Biochemist: The target is an antibiotic biosynthesis monooxygenase from an Acidimicrobiaceae bacterium, possibly one domain of it: MQLIYFETVRDSHDNDDLHATAVADMRVLAEETDGFVQWRDRDEGLTYWGVVIFENEEAAVRWSTHPDHARIHNLAEGGLYASIRTIAFDSVRDKSYRDGA

The starting nanobody, numbered sequentially, is: EVQLVESGGGLVQAGGSLRLFCAASGFTVSAYWTAWLRQAPGKRREWVALIFPSGRIGYADSVKDRFTISRDNAKNTVSLQMNSLKPEDTAIYFCARDNDTGTLLWGQGTQVTVSS

Predicted complex (target, then binder):
């Protein structure tokens, strides 16, 4: 599995709606990508962060290189984000207590 | 050739309304996100409204509930209905689209002036 950690930081609440709209579009795009597993996120005011999990790197790359996703960086030109950070992780172990897997 | 041409700007009284139009050529407006941005004298450009290919729409908080972005796929246009205008809305308004190279494609801009 591959997990993508993502974080955005904004300087003000001037664009809360624009941010929420961009996140919603990215989440739908991820959910429609073959190999999507999970999306979990947290809104901490001006810091928004989360994780998205894909079955493998190929699926994660299909999402991250999709034209709609790759163009989100252009939102920074209007001052939407002070910073954007992403980190990709590969799973080493995958265990579930209740599933016994 | 890909082009964006803004129109509909002008002088309007505070409390009035104005509708801006962005005519697109060389591409289908529903295939790209399109936005209105504005720049007031001495200020940085700021986002006003955004419409995604999905039809999702977002607004800057300062214009939310007063401005409406819409897309007409048959006319290949994006428009901005501006109601309850304030002197603070005075700016050059630009229509913009994402660019495949990671930058924005801009129109020439249209001046909106709101008198008190």
């Amino acid at each position: 599995m591959q997990l993508i950690y993502f974080e955005t930081v904004r300087d003000s609440h001037d664009n809360d709606d624009l941010h929420a709209t961009a996140v919603a579009d990215m989440r739908v795009l991820a959910e429609e990508t073959d190999g999507f597993v999970q999306w979990r996120d947290r809104d901490e005011g001006l810091t928004y962060w989360g994780v998205v999990i894909f079955e493998n790197e190929e699926a994660a790359v299909r999402w991250s290189t999709h034209p709609d996703h790759a163009r989100i960086h252009n939102l920074a030109e209007g001052g939407l984000y002070a910073s954007i950070r992403t980190i990709a992780f590969d799973s080493v172990r995958d265990k579930s207590y209740r599933d016994g897997a | 050739e890909v082009q964006l041409v803004e129109s509909g700007g002008g002088l309007v009284q505070a409390g009035g309304s104005l509708r801006l139009f962005c005519a697109a050529s060389g591409f289908t407006v529903s295939a790209y996100w399109t936005a209105w941005l504005r720049q007031a004298p001495g200020k940085r450009r700021e986002w006003v409204a955004l419409i995604f290919p999905s039809g999702r729409i977002g607004y800057a908080d300062s214009v939310k509930d007063r401005f409406t972005i819409s897309r007409d796929n048959a006319k290949n246009t994006v428009s901005l209905q501006m109601n309850s205008l304030k002197p603070e809305d005075t700016a050059i308004y630009f229509c913009a689209r994402d660019n495949d190279t990671g930058t924005l494609l801009w129109g020439q801009g249209t001046q909106v002036t709101v008198s008190s």

All structures and binding effects here are computed, not measured.

Does Leu50Arg/Asp98Ser weaken binding? The nanobody's Leu50 rests against target Leu18, and its Asp98 forms a salt bridge with target Arg71.

Structural biologist: Yes, it is predicted to, and no reliable pose emerges. Charge at a hydrophobic contact or the missing bridge could be responsible.

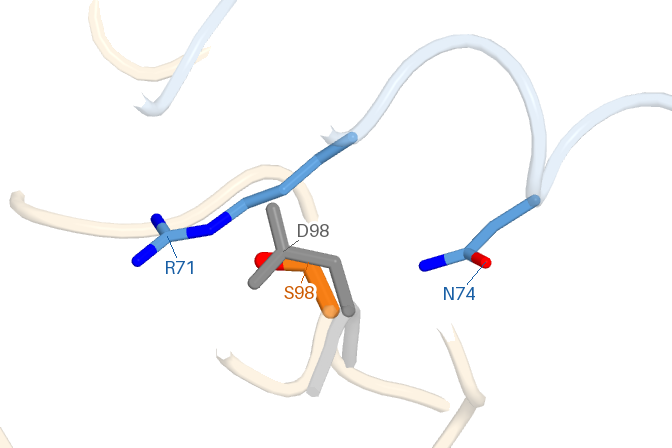
Asp98Ser overlaid on the earlier pose near Arg71 and Asn74, with the old side chain gray, the new orange and target residues blue. Dashes in these pictures mark polar contacts in a single prediction; the text counts only contacts that most of the models share.

Biochemist: Estimate the effect of Arg56Val/Asp100Glu. Arg56 lies against target Ala24 and pairs with Asp25; Asp100 pairs with target Arg71.

Structural biologist: It likely impairs binding, leaving the placement uncertain. Valine lacks arginine's reach and charge, though the longer acid may also fit poorly.

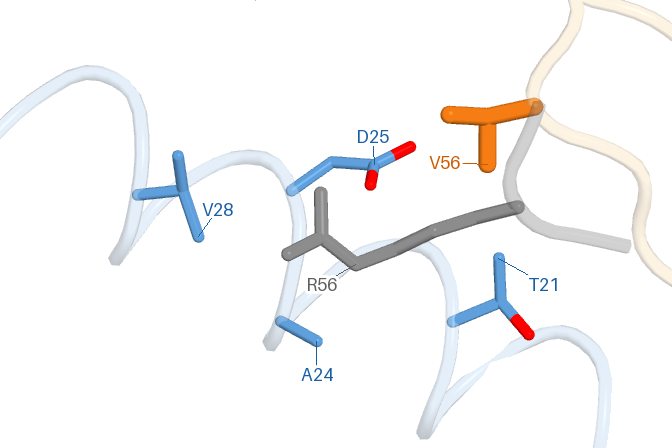
Arg56Val beside target Ala24 and Asp25.

Biochemist: Which way, if any, would Arg56Asn/Tyr59Ser move binding? Besides Arg56's bridge, this involves Tyr59, whose backbone hydrogen-bonds to target Asp17.

Structural biologist: Downward, by prediction, with no dependable pose. Serine could keep a backbone bond, so I suspect the lost arginine, without ruling out the lost ring.

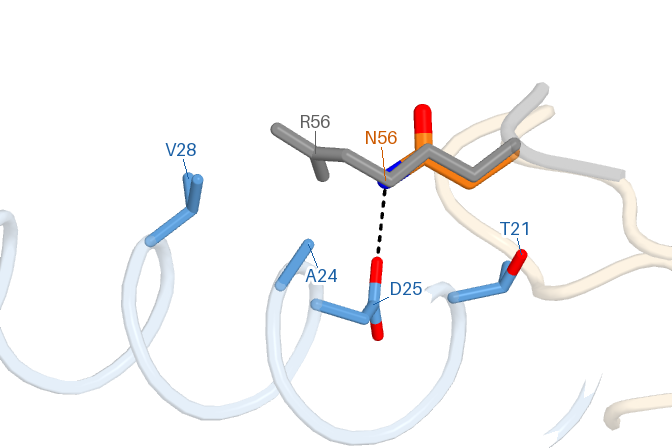
Arg56Asn beside target Ala24 and Asp25.

Biochemist: Does Ile57Asp/Asp98Met weaken binding? Ile57's backbone bonds to target Thr21, while Asp98 holds target Arg71.

Structural biologist: The prediction says yes, and the docking is unresolved. Methionine removes an acid near Arg71, while Asp57 adds one facing an already acidic target surface. Either might hurt.

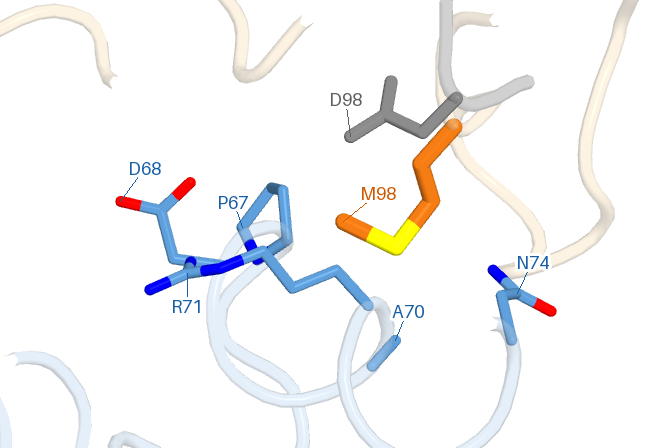
Asp98Met near target Arg71 and Asn74.

Biochemist: What do you expect from Trp33Asn alone? This CDR1 tryptophan leans on target Asn74.

Structural biologist: It likely impairs binding; no clear pose remains. With these neighbours, the smaller side chain may leave a gap.

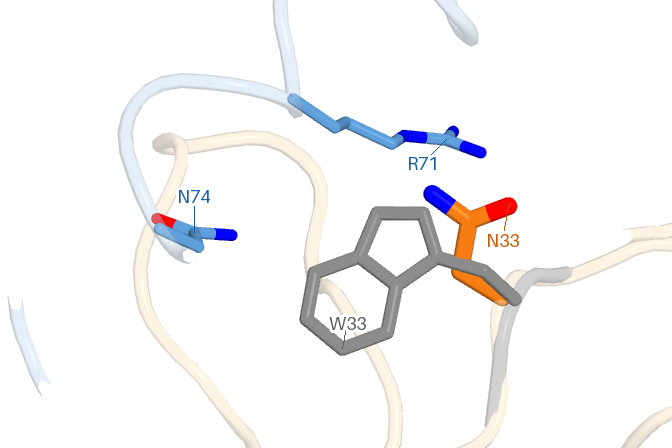
Trp33Asn overlaid on the earlier pose by target Arg71 and Asn74.

Biochemist: Where would Trp33Glu/Gly102Met take binding? Trp33 contacts target Asn74, and Gly102 only grazes Asn74 and Glu77.

Structural biologist: Downward in the model, which cannot place the nanobody reliably. Losing the ring may again matter here, or methionine may crowd CDR3.

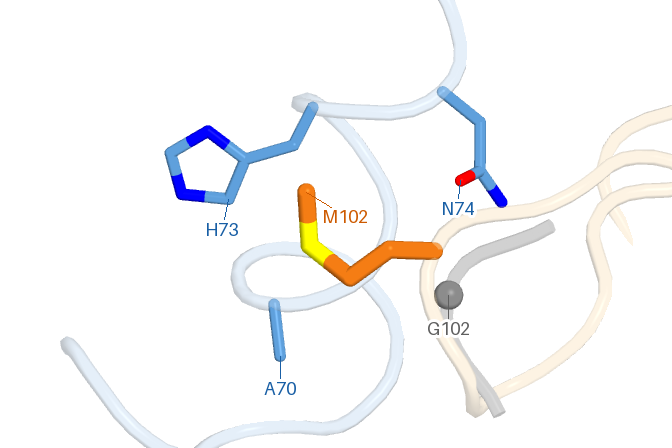
Gly102Met overlaid on the earlier pose near target His73 and Asn74.

Biochemist: Does Phe52His weaken binding? This CDR2 ring nestles among target Thr21, Ala22, Asp25 and Ile72.

Structural biologist: Yes, predicted binding falls and the pose becomes doubtful. Histidine is probably too polar for this largely hydrophobic spot.

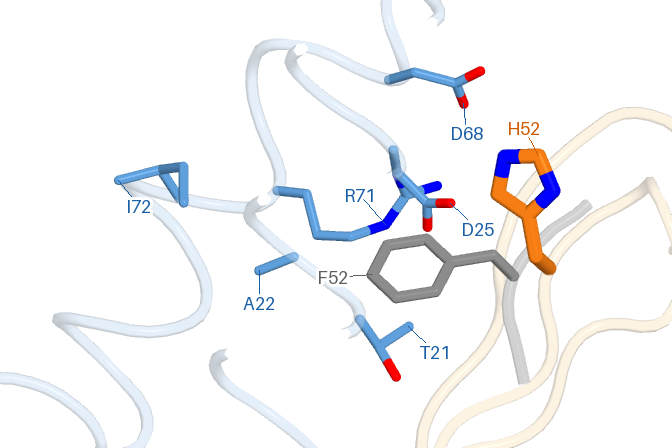
Phe52His among target Thr21, Ala22, Asp25 and Ile72.

Biochemist: Estimate what Ile57Thr does, given that backbone bond to target Thr21.

Structural biologist: It likely maintains binding. Threonine keeps the bond, plausibly because it preserves isoleucine's branched shape, though Arg56 loses its packing against target Asp25. The starting design remains the reference.

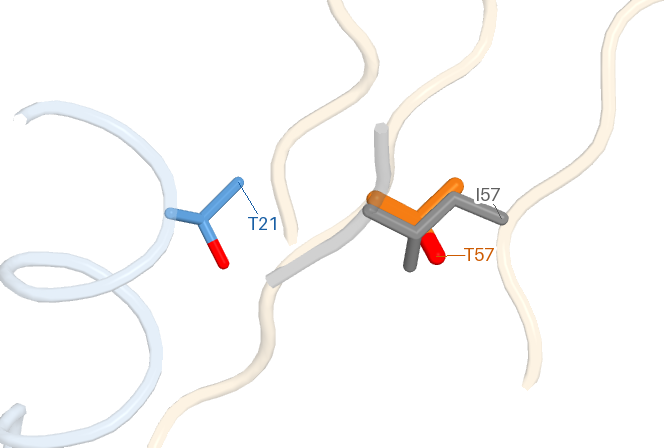
Ile57Thr beside target Thr21.

Biochemist: In what direction would Gly58His/Asp98Arg move binding? Gly58 skims target Asp17, Leu18 and Thr21; Asp98 pairs with target Arg71.

Structural biologist: Downward, computationally, with no settled pose. Arg98 could repel Arg71, and histidine may not fit where glycine does.

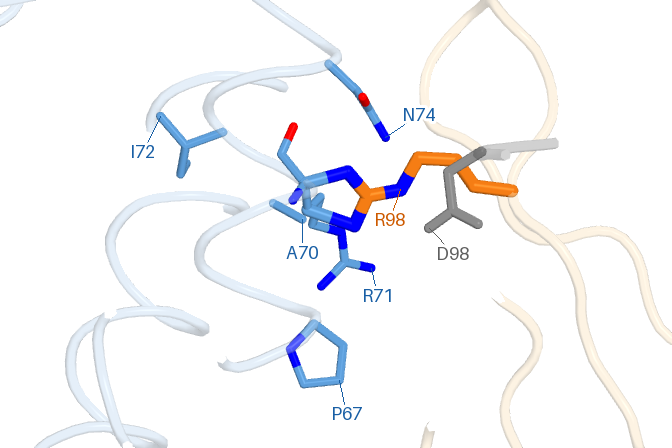
Asp98Arg near target Arg71 and Asn74.

Biochemist: Does Ser54Arg weaken binding? This CDR2 serine hydrogen-bonds to target Asp25.

Structural biologist: No, it is predicted to strengthen it, and this becomes the reference. Arginine reaches target Glu32 and Asp68, forming salt bridges that probably outweigh the serine's bond.

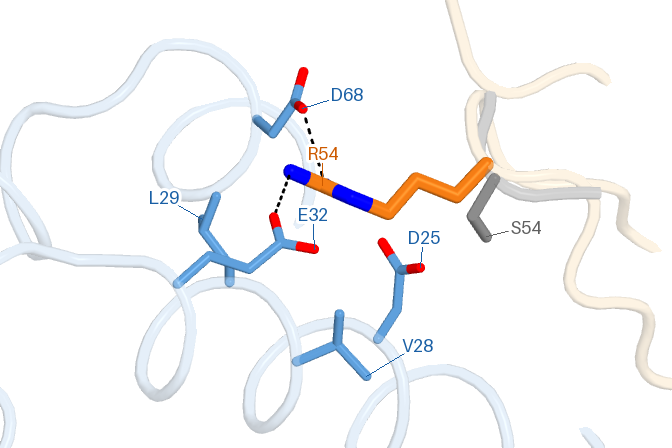
Ser54Arg near target Asp25, Glu32 and Asp68.

Biochemist: How do you rate Arg56Trp? In this reference, Arg56 lies along target Thr21, Ala24 and Asp25.

Structural biologist: It likely impairs binding severely, and no credible pose is found. A rigid, neutral ring seems a poor substitute for a flexible, positive chain along this acidic helix.

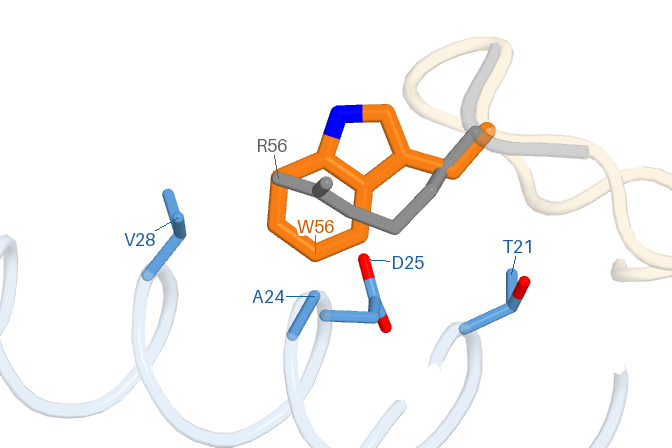
Arg56Trp beside target Thr21, Ala24 and Asp25.

Biochemist: Which way does Leu50Gln/Asn99Gln push binding? Leu50 now touches target Leu18 and Leu75, and Asn99's backbone bonds to target Asn74.

Structural biologist: Sharply downward in the prediction, with the placement unclear. A polar amide between two leucines is the likelier culprit, but the substitutions aren't separated.

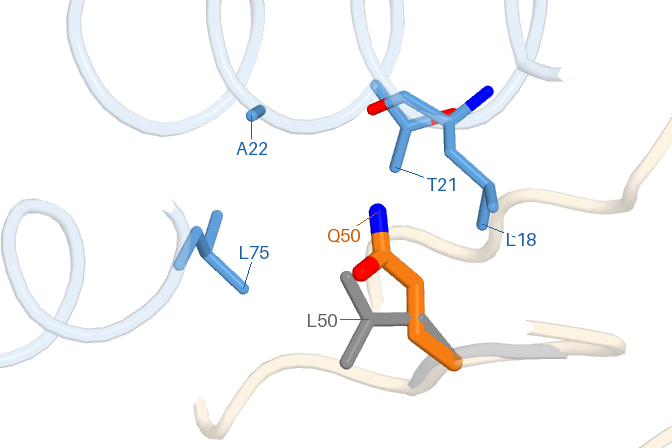
Leu50Gln overlaid on the earlier pose by target Leu18 and Leu75.

Biochemist: Does Leu50Phe/Gly58Asn/Asp98Gly/Asp100Ala weaken binding? Leu50 meets those target leucines, Gly58 lies close to target Leu18, and both aspartates pair with target Arg71.

Structural biologist: Yes, it is expected to, and no firm pose appears. Both acids facing Arg71 disappear, while added bulk may crowd Leu18.

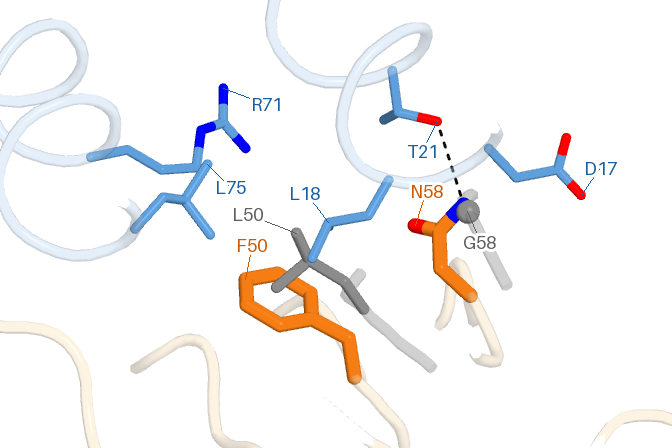
Gly58Asn/Leu50Phe near target Asp17, Leu18, Thr21 and Leu75.

Biochemist: Estimate the effect of Ala31Trp/Pro53Lys/Arg54Asn/Arg56Leu. Ala31 brushes target Arg71 and Pro53 brushes target Asp68. Arg54 bridges to target Glu32 and Asp68, and Arg56 lies against target Asp25.

Structural biologist: It likely impairs binding badly, leaving no trustworthy pose. Losing Arg56 fits the earlier pattern, but four substitutions prevent assigning blame.

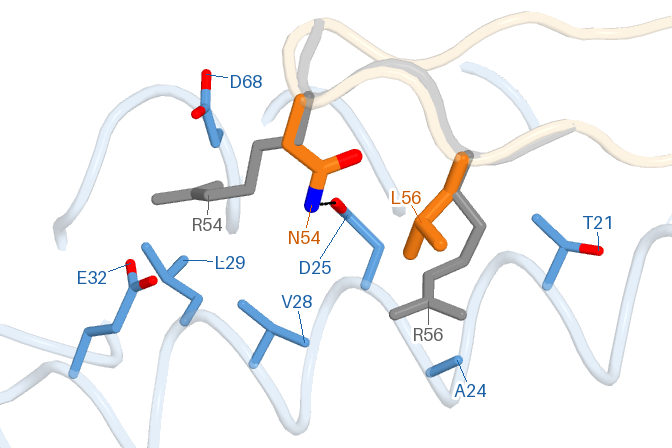
Arg56Leu/Arg54Asn near target Asp25, Glu32 and Asp68.

Biochemist: Where does Trp33Phe/Thr34Met/Pro53Val/Asn99Leu send binding? Trp33 now bonds to target Arg71's backbone and touches Arg71, Asn74 and Leu75. Thr34 has no stable contact, Pro53 grazes target Asp68, and Asn99's backbone bonds to target Asn74.

Structural biologist: Downward, as modelled, with an uncertain pose. Phenylalanine cannot donate tryptophan's hydrogen bond, but the contacts don't identify a cause.

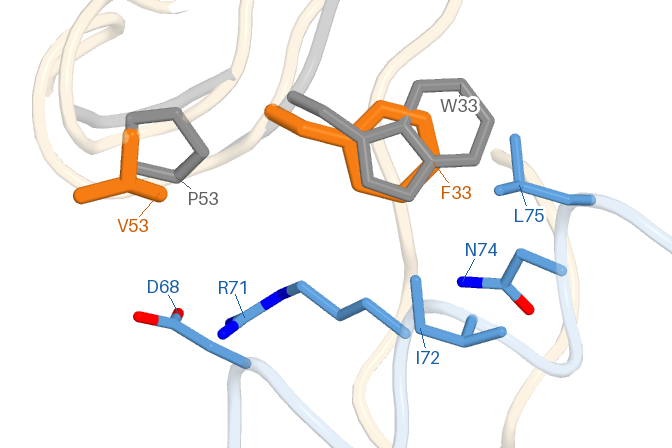
Trp33Phe/Pro53Val near target Asp68, Arg71, Asn74 and Leu75.

Biochemist: Does Pro53Val/Arg54Ser weaken binding? Pro53 scarcely meets target Asp68, while Arg54 pairs with it and with Glu32.

Structural biologist: No, predicted binding strengthens greatly, making this the reference. Val53 touches Asp68, the backbones of Val53 and Ser54 both bond to it, and Ser54 regains target Asp25. Trp33 and Phe52 also reach Asp68, though Trp33 loses its bond to target Arg71.

Only Val53 now differs from the start, so it earns the credit in this setting. Replacing proline frees a backbone NH, probably letting CDR2 settle against the acid.

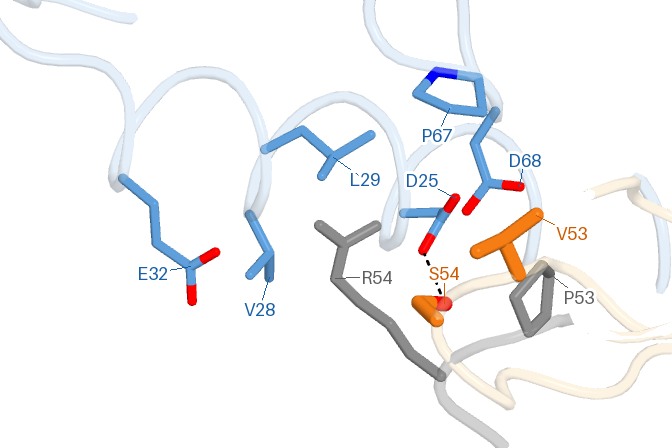
Arg54Ser/Pro53Val near target Asp25, Glu32 and Asp68.

Biochemist: What is your estimate for Tyr32Asp/Tyr59Phe? Tyr32 now only brushes target Arg71, and Tyr59's backbone bonds to target Asp17.

Structural biologist: It likely impairs binding. Asp32 gains a salt bridge to Arg71, and Phe59 keeps the backbone bond. However, Trp33 leaves target Asp68, Leu104 leaves target Glu77, and a backbone bond to target Asn74 passes from Asn99 to Thr103. That rearrangement may cost more than the bridge supplies.

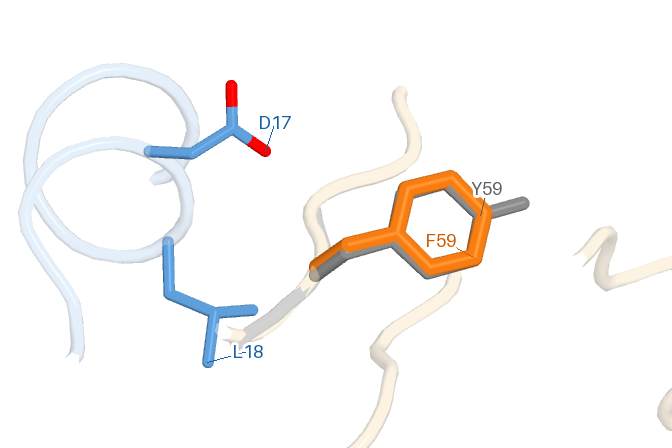
Tyr59Phe beside target Asp17 and Leu18.

Biochemist: In what direction would Trp33Asn/Phe52Leu/Tyr59Phe/Asp98Glu move binding? Trp33 touches target Asp68, Asn74 and Leu75, and Phe52 touches target Thr21, Ala22, Asp25, Asp68 and Ile72. Tyr59's backbone bonds to target Asp17, and Asp98 pairs with target Arg71.

Structural biologist: Strongly upward, by prediction, so it becomes the reference. Asn33 rests on Leu75, Leu52 keeps Thr21 and Asp25, and Phe59 retains the backbone bond. Glu98 lies along Arg71, Asn74 and Leu75 without the salt bridge. Ala31's backbone now bonds to Arg71, and framework Trp47 shifts from target Leu18 and Gly78 to Gly79.

Trp33Asn alone is predicted to hurt the starting design, so context matters. Perhaps smaller residues at 33 and 52 let the nanobody reseat while the longer Glu98 fills in, but no single substitution can be credited.

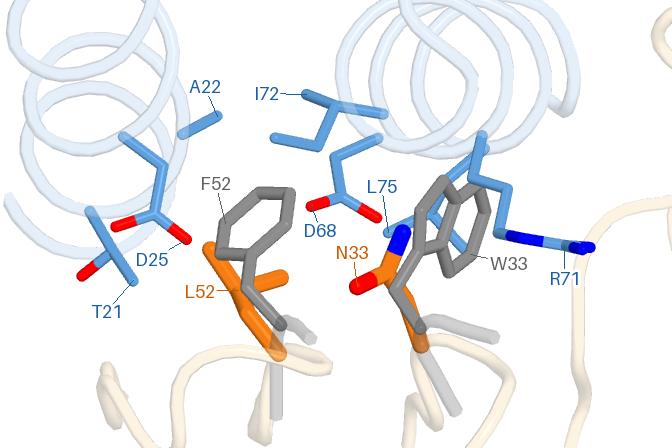
Phe52Leu/Trp33Asn near target Thr21, Asp25, Arg71 and Leu75.

Biochemist: Which design is best overall?

Structural biologist: That last one, with a confidently modelled interface and predicted binding far better than the start. It carries Trp33Asn/Phe52Leu/Pro53Val/Tyr59Phe/Asp98Glu: EVQLVESGGGLVQAGGSLRLFCAASGFTVSAYNTAWLRQAPGKRREWVALILVSGRIGFADSVKDRFTISRDNAKNTVSLQMNSLKPEDTAIYFCARENDTGTLLWGQGTQVTVSS

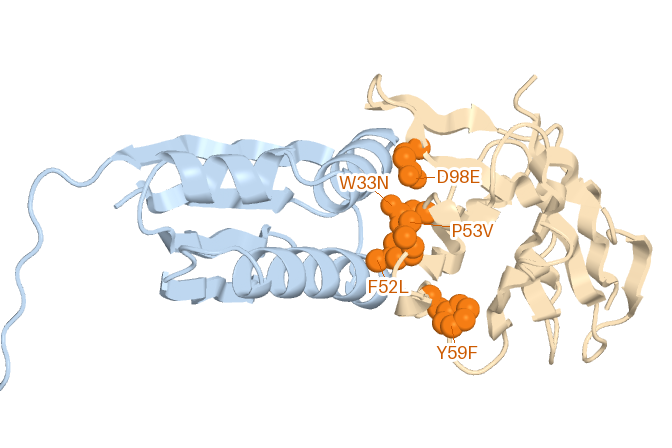
The final complex, with the target pale blue, the nanobody pale orange and side chains that differ from the start as orange spheres.

Biochemist: So what does this target want from a binder?

Structural biologist: The predictions favor aliphatic side chains at nanobody positions 50 and 52, against target Leu18 and Thr21, with Ser54 and Arg56 engaging target Asp25. They favor valine over proline at 53, although its Asp68 contact does not persist in the final model.

Target Leu75 gathers the nanobody's Asn33, Trp47, Glu98 and Leu104, with Asn33 favored only in combination. Position 98 seems to suit an acid, even without a salt bridge. At the edge, Phe59's backbone and Lys64 hold target Asp17, while Asp61 and Ser62 bond to target Asp14.

The predictions argue against histidine at 52 and replacing Arg56. From combined substitutions only, they also discourage polar residues at 50, enlarging Gly58 and removing the acid at 98. An extra salt bridge helps only if the surrounding fit appears to survive.